Researcher: The target is a caspase-1-like protein from Osmeridae, possibly a single domain of it: MAASELKGVRTQFVERVSKAVMDQLLDYLEDERVLITAEVEEIKEEHRQRAEKARHIIDAVLRKGDAACDKFLTSFQTIDGTLYNELQLRPRPV

The starting design is a minibinder: SKLRRLILAVKYYQRLRRLRRKGRRFSEREERLIERLRRYFRRYFAYLYYYNYRRLQGEPVTEEEAYEYAKRKISGASDEDLARAVREAEELLN

Computed backbone of the complex, before any changes:
């Protein structure tokens, strides 16, 4: 469900998400325990281009199952609702 | 303003978390400050949800309304505590 939705928008997320949005996502995903500290540190280290960082985030979340993907989508909608809506994802109540 | 102060609290929380991830050790008092700031980090998420989601739905919303929503949603600390927490964080980081 959530994993299928997230998988369906993977390419557009990678192409369009900003660095600033990713930094906020990482912080909230760590706080929600979707990603562990080591994963966040690895992604945030500064030897990667924007798109590569986006791929690492979304793929890490996809590997963690549907509940993790649901938390990701909620955070994504909250932080960048404009992009979220442009990708035609279902609105998520919080 | 109150919203500016909330945003500062979020910024200081994120800086303190980065220091912790890099190995900085904090005293018990400093860890309690970080935990206080985490509440504001979560409150800002509630602010963003209300403000951005409502505006994307075409509904009028003010920053004050979203701020008050966030205070109700993530309760337990006053604007005075927020001001103190920000000041304490500035002293710790500067």
């Amino acid at each position: 469900m959530a994993a299928s939705e997230l998988k369906g928008v993977r390419t557009q997320f990678v192409e369009r998400v900003s660095k600033a949005v990713m930094d906020q996502l990482l912080d909230y995903l760590e706080d929600e325990r979707v990603l562990i500290t080591a994963e966040v540190e690895e992604i945030k280290e500064e030897h990667r281009q924007r798109a590569e960082k986006a791929r690492h985030i979304i793929d890490a979340v996809l590997r963690k199952g549907d509940a993790a993907c649901d938390k990701f989508l909620t955070s994504f909608q909250t932080i960048d609702g404009t992009l979220y809506n442009e990708l035609q994802l279902r609105p998520r109540p919080v | 303003s109150k919203l500016r102060r909330l945003i500062l609290a979020v910024k200081y929380y994120q800086r303190l978390r980065r220091l912790r991830r890099k190995g900085r050790r904090f005293s018990e008092r400093e860890e309690r400050l970080i935990e206080r700031l985490r509440r504001y980090f979560r409150r800002y998420f509630a602010y963003l949800y209300y403000y951005n989601y409502r505006r994307l739905q075409g509904e009028p919303v003010t920053e004050e309304e979203a701020y008050e929503y966030a205070k109700r949603k993530i309760s337990g600390a006053s604007d005075e505590d927020l001001a103190r927490a920000v000041r304490e964080a500035e002293e710790l980081l500067n």

How does it sit?

Modeller: Its second helix lays F41 against the target's D27, Y28 and D31, and F45 against Y28, S75 and T78. Further along, binder Y49, Y53 and L56 meet target V94, Q77 and G81, respectively. Binder R38 pairs with target D31, while the first helix offers Q14 to D27, and R17 and R21 to E30. All structures and binding outcomes here are computed, not measured.

Researcher: What is the expected outcome of F41Y?

Modeller: Probably diminished binding. The phenylalanine rests on the target's D27, Y28 and D31, whereas tyrosine yields no reliable pose. The added hydroxyl may not fit there.

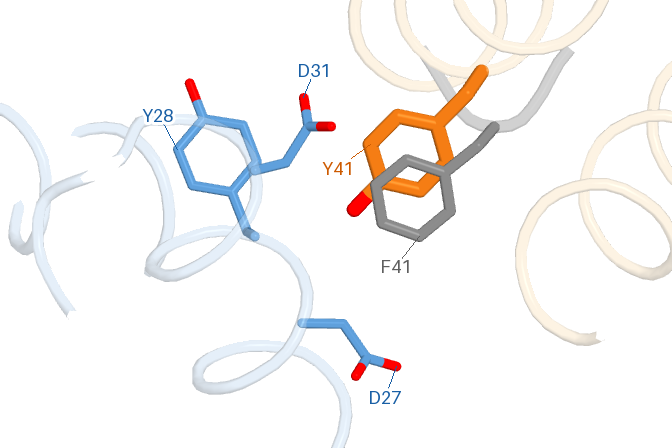
F41Y near target D27, Y28 and D31, with the old side chain gray, the new one orange and target residues blue. Throughout, dashed lines are the polar contacts of just the one model drawn; the description keeps to bonds found in a majority of the models.

Researcher: Is F45M with L48V predicted to improve on the parent sequence?

Modeller: No, it is a large step backward, with no dependable placement. The changes remove a ring from target Y28, S75 and T78 and shorten a leucine that grazes T78. Their effects can't be separated.

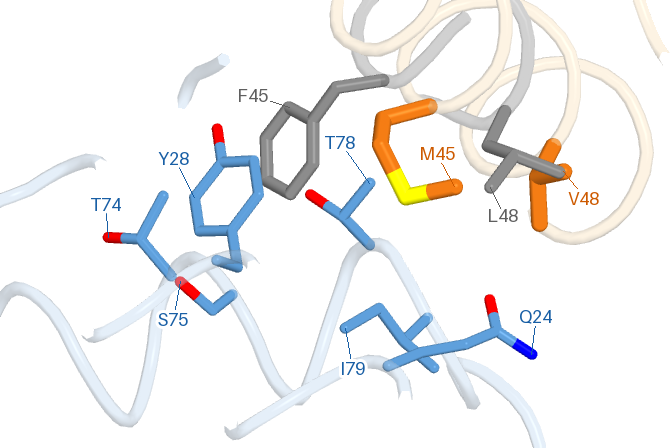
F45M and L48V near target Y28, S75 and T78.

Researcher: How is binding affected by F45W?

Modeller: Negatively, in the prediction, and the pose becomes uncertain. Tryptophan is aromatic too, but perhaps too bulky for the space by target Y28, S75 and T78.

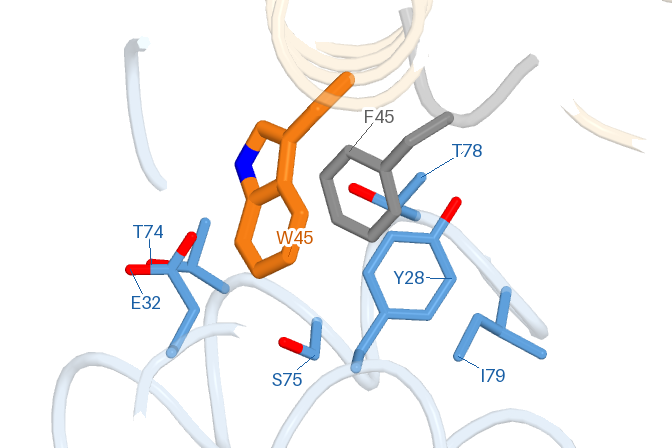
F45W near target Y28, S75 and T78.

Researcher: Would F45Y with Y53F be worth keeping?

Modeller: No, predicted binding declines sharply and no clear pose emerges. One ring gains a hydroxyl by target Y28, and the other, which lies on Q77, loses one. Either could be responsible.

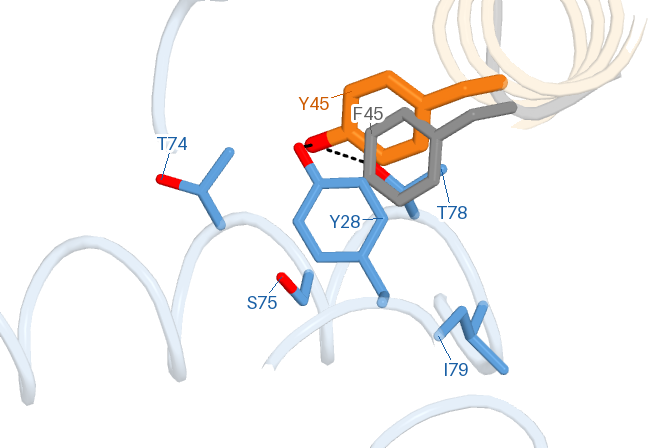
F45Y near target Y28, S75 and T78.

Researcher: What should we expect from L56Y?

Modeller: Probably unchanged binding. Leucine lies against target G81, while tyrosine only brushes N85, so the larger ring seems to add little. The parent sequence stays.

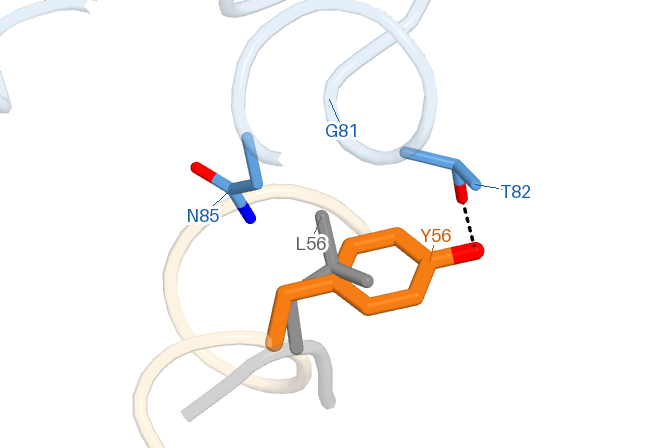
L56Y near target G81 and N85.

Researcher: Is the candidate with Y49N and L56I an improvement?

Modeller: Yes, a large predicted one, and it becomes the parent sequence. Asparagine keeps the tyrosine's contact with target V94 and adds packing and a hydrogen bond to T78. Isoleucine shifts from G81 to Q77, N85 and P91. Binder N52 now meets G81, and Y53 reaches R92 and V94. A smaller residue at 49 may let the helix settle closer, though this candidate can't divide the credit.

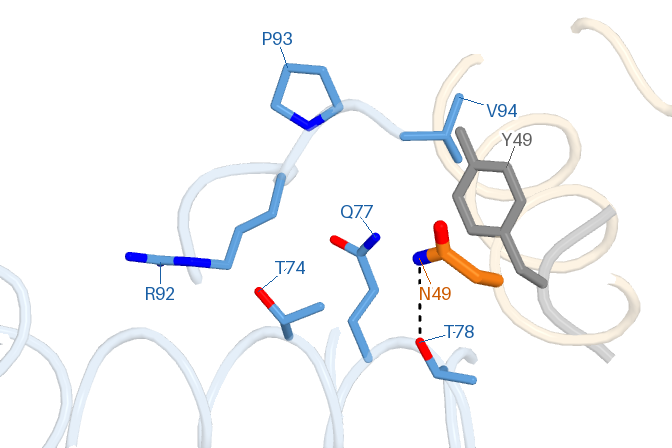
Y49N near target T78 and V94.

Researcher: How does F45H affect binding?

Modeller: Very negatively, by the calculation, leaving no trustworthy pose. Histidine is smaller and more polar, probably a poor substitute against target Y28, S75 and T78.

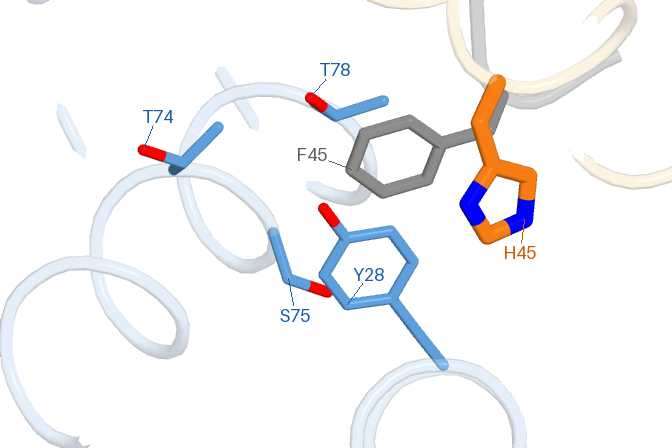
F45H near target Y28, S75 and T78.

Researcher: Would F45H be worth adopting together with D81E?

Modeller: No, predicted binding falls steeply, again without a settled pose. Binder D81, in the fourth helix, has no lasting target contact, and F45H alone is enough for such a drop.

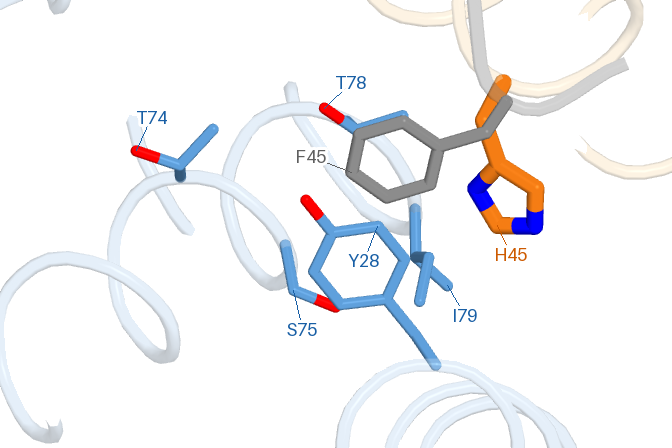
F45H near target Y28, T74, S75, T78 and I79.

Researcher: What is the expected outcome of F41H?

Modeller: Probably much weaker binding, with the placement unresolved. A polar ring apparently can't replace phenylalanine's broad nonpolar face against target D27, Y28 and D31.

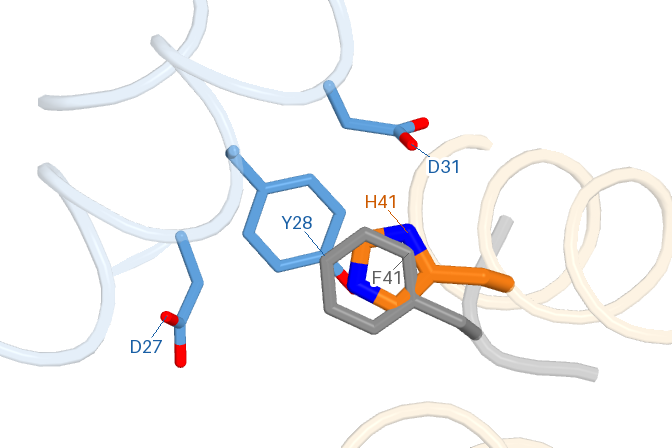
F41H near target D27, Y28 and D31.

Researcher: Does R38Y with N49L beat the parent sequence?

Modeller: No, it is predicted to be far worse and has no reliable pose. Tyrosine can't form the salt bridge to target D31, nor can leucine's side chain hydrogen-bond to T78. Either loss could matter.

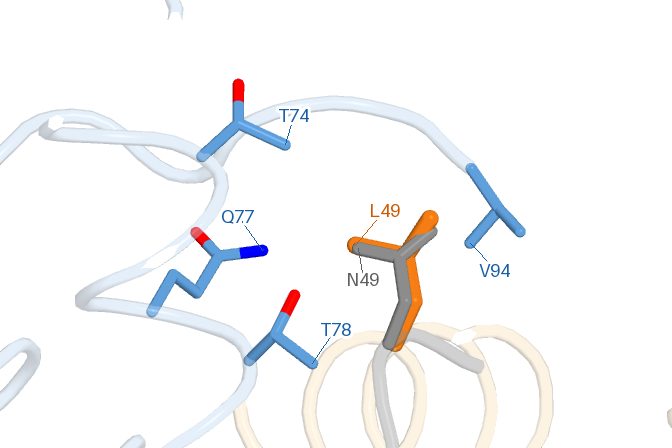
N49L near target T78 and V94.

Researcher: How is binding affected by F41M?

Modeller: Negatively, as modelled. Methionine keeps target D27 but loses Y28 and D31, and binder F45 slips off S75 and T78. Binder R21 trades target E30 for E45, R17 gains target E41, and R42 meets D31, without making up the loss. The ring at 41 seems to hold its neighbours in position.

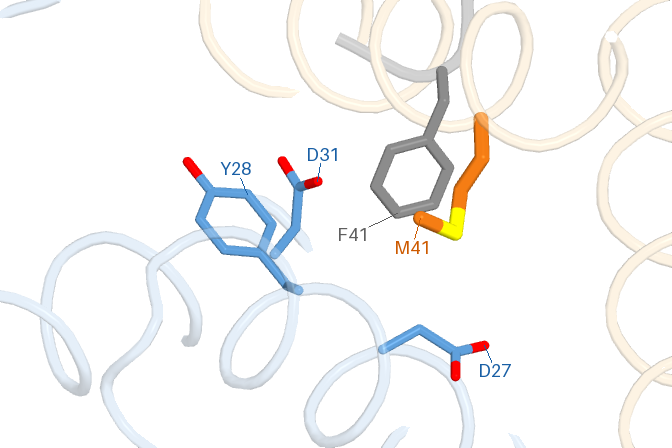
F41M near target D27, Y28 and D31.

Researcher: Would R55S be worth keeping?

Modeller: No, predicted binding drops sharply. The arginine hydrogen-bonds to target T82, which serine is probably too short to reach. Binder N52 also loses G81 and I56 loses N85, suggesting that this end of the helix loosens.

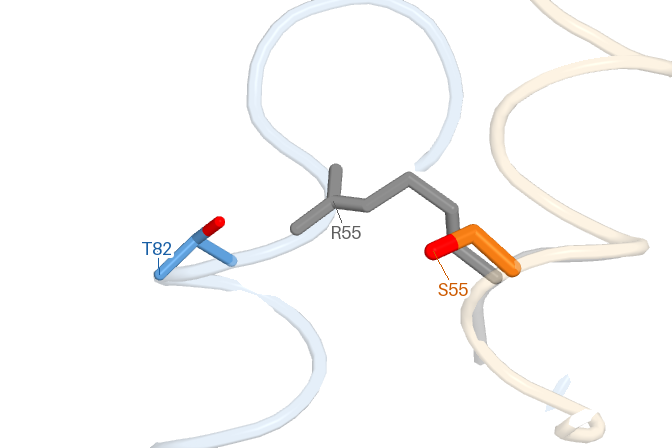
R55S near target T82.

Researcher: What do you expect from R17F with R21Q?

Modeller: Probably much weaker binding, and the pose is uncertain. Both arginines form salt bridges with target E30, and R21 also pairs with E41 and lies on T37. Neutral replacements give up that attraction, though their separate costs are unknown.

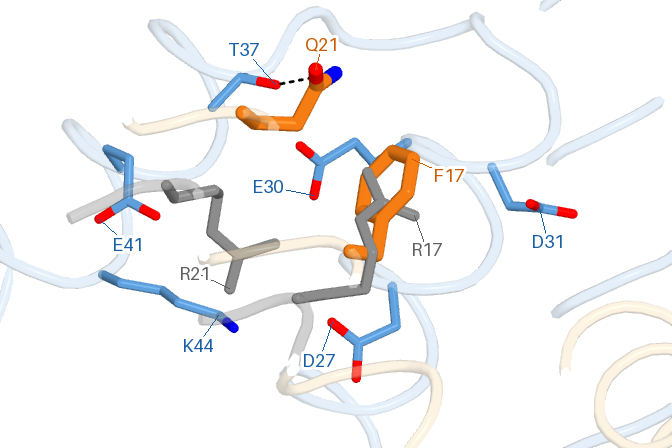
R17F and R21Q near target E30, T37 and E41.

Researcher: Is Y13H with R21D an improvement?

Modeller: No, it is a large predicted setback with no clear pose. Binder Y13 only skims target D31, while aspartate at 21 puts negative charge where arginine meets E30 and E41. Repulsion is plausible, but neither change is isolated.

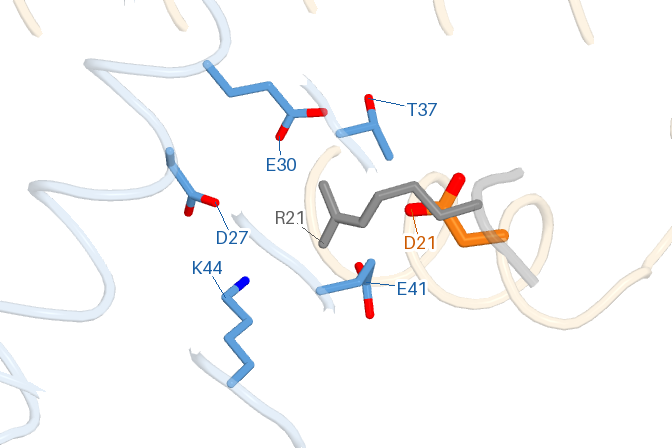
R21D near target E30, E41 and K44.

Researcher: How does reverting with I56L affect binding?

Modeller: Negatively, in the prediction. Leucine retains target Q77 and N85 but misses P91, while binder N52 loses G81 and R55 loses its bond to T82. So isoleucine contributes in its own right, perhaps because its branching near the backbone fits better.

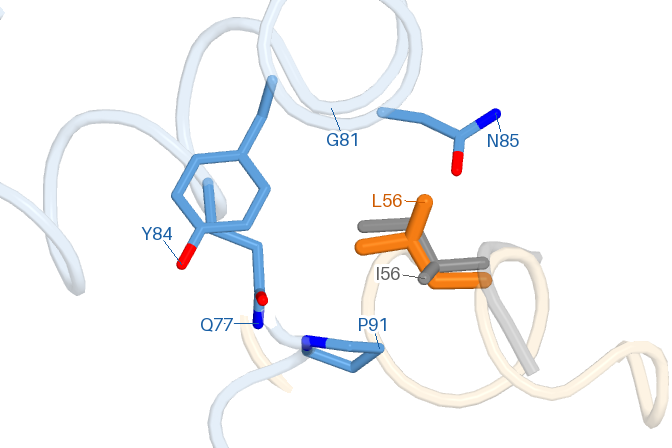
I56L near target Q77, N85 and P91.

Researcher: Would S78D be worth adopting?

Modeller: Yes, predicted binding improves, and it joins the parent sequence. Neither serine nor aspartate at this binder loop position touches the target steadily, so the contacts don't explain the gain.

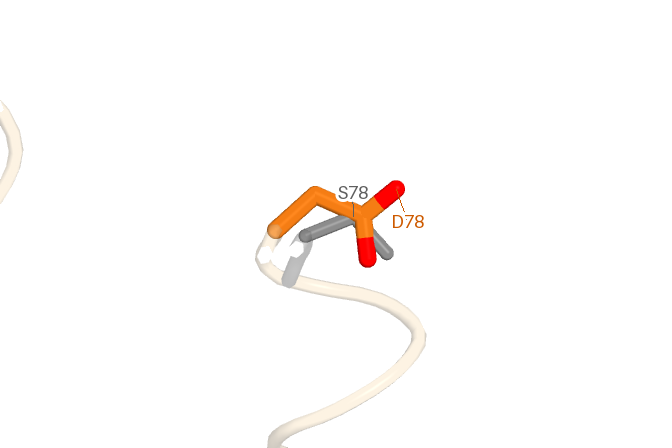
S78D, with no target residue close enough to be drawn.

Researcher: Which design is best overall?

Modeller: The one carrying Y49N, L56I and S78D, predicted to bind far better than the start, with a confidently modelled interface: SKLRRLILAVKYYQRLRRLRRKGRRFSEREERLIERLRRYFRRYFAYLNYYNYRRIQGEPVTEEEAYEYAKRKISGADDEDLARAVREAEELLN

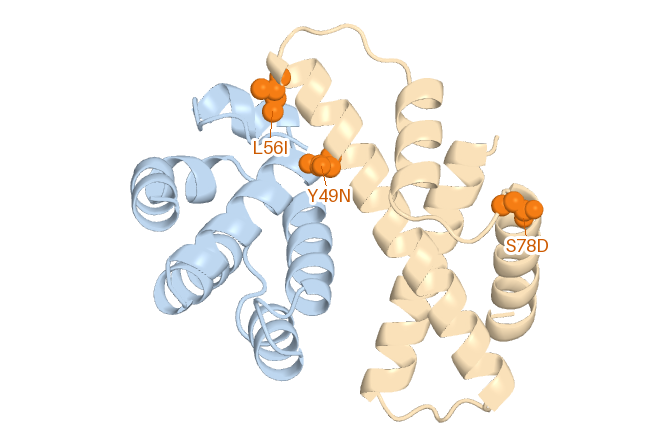
The final complex, target pale blue and binder pale orange, with side chains that differ from the start as orange spheres.

Researcher: What does this target want from a binder?

Modeller: The predictions favor phenylalanine at binder positions 41 and 45, flanking the target's Y28. They also favor a small hydrogen-bonding residue at 49 beside target T78, and isoleucine at 56 against Q77, G81, N85 and P91, with Y53 on the target's R92 to V94 tail. Arginines at 17, 21 and 38 suit the acidic patch around target E30 and D31, though the evidence comes from paired changes. Aspartate at 78 is favored for unclear reasons, and so is keeping R55, although its bond to target T82 isn't evident in the final model. The predictions argue against polar, larger or flexible substitutes for the two phenylalanines, against shortening R55, and against removing positive charge opposite the acidic patch.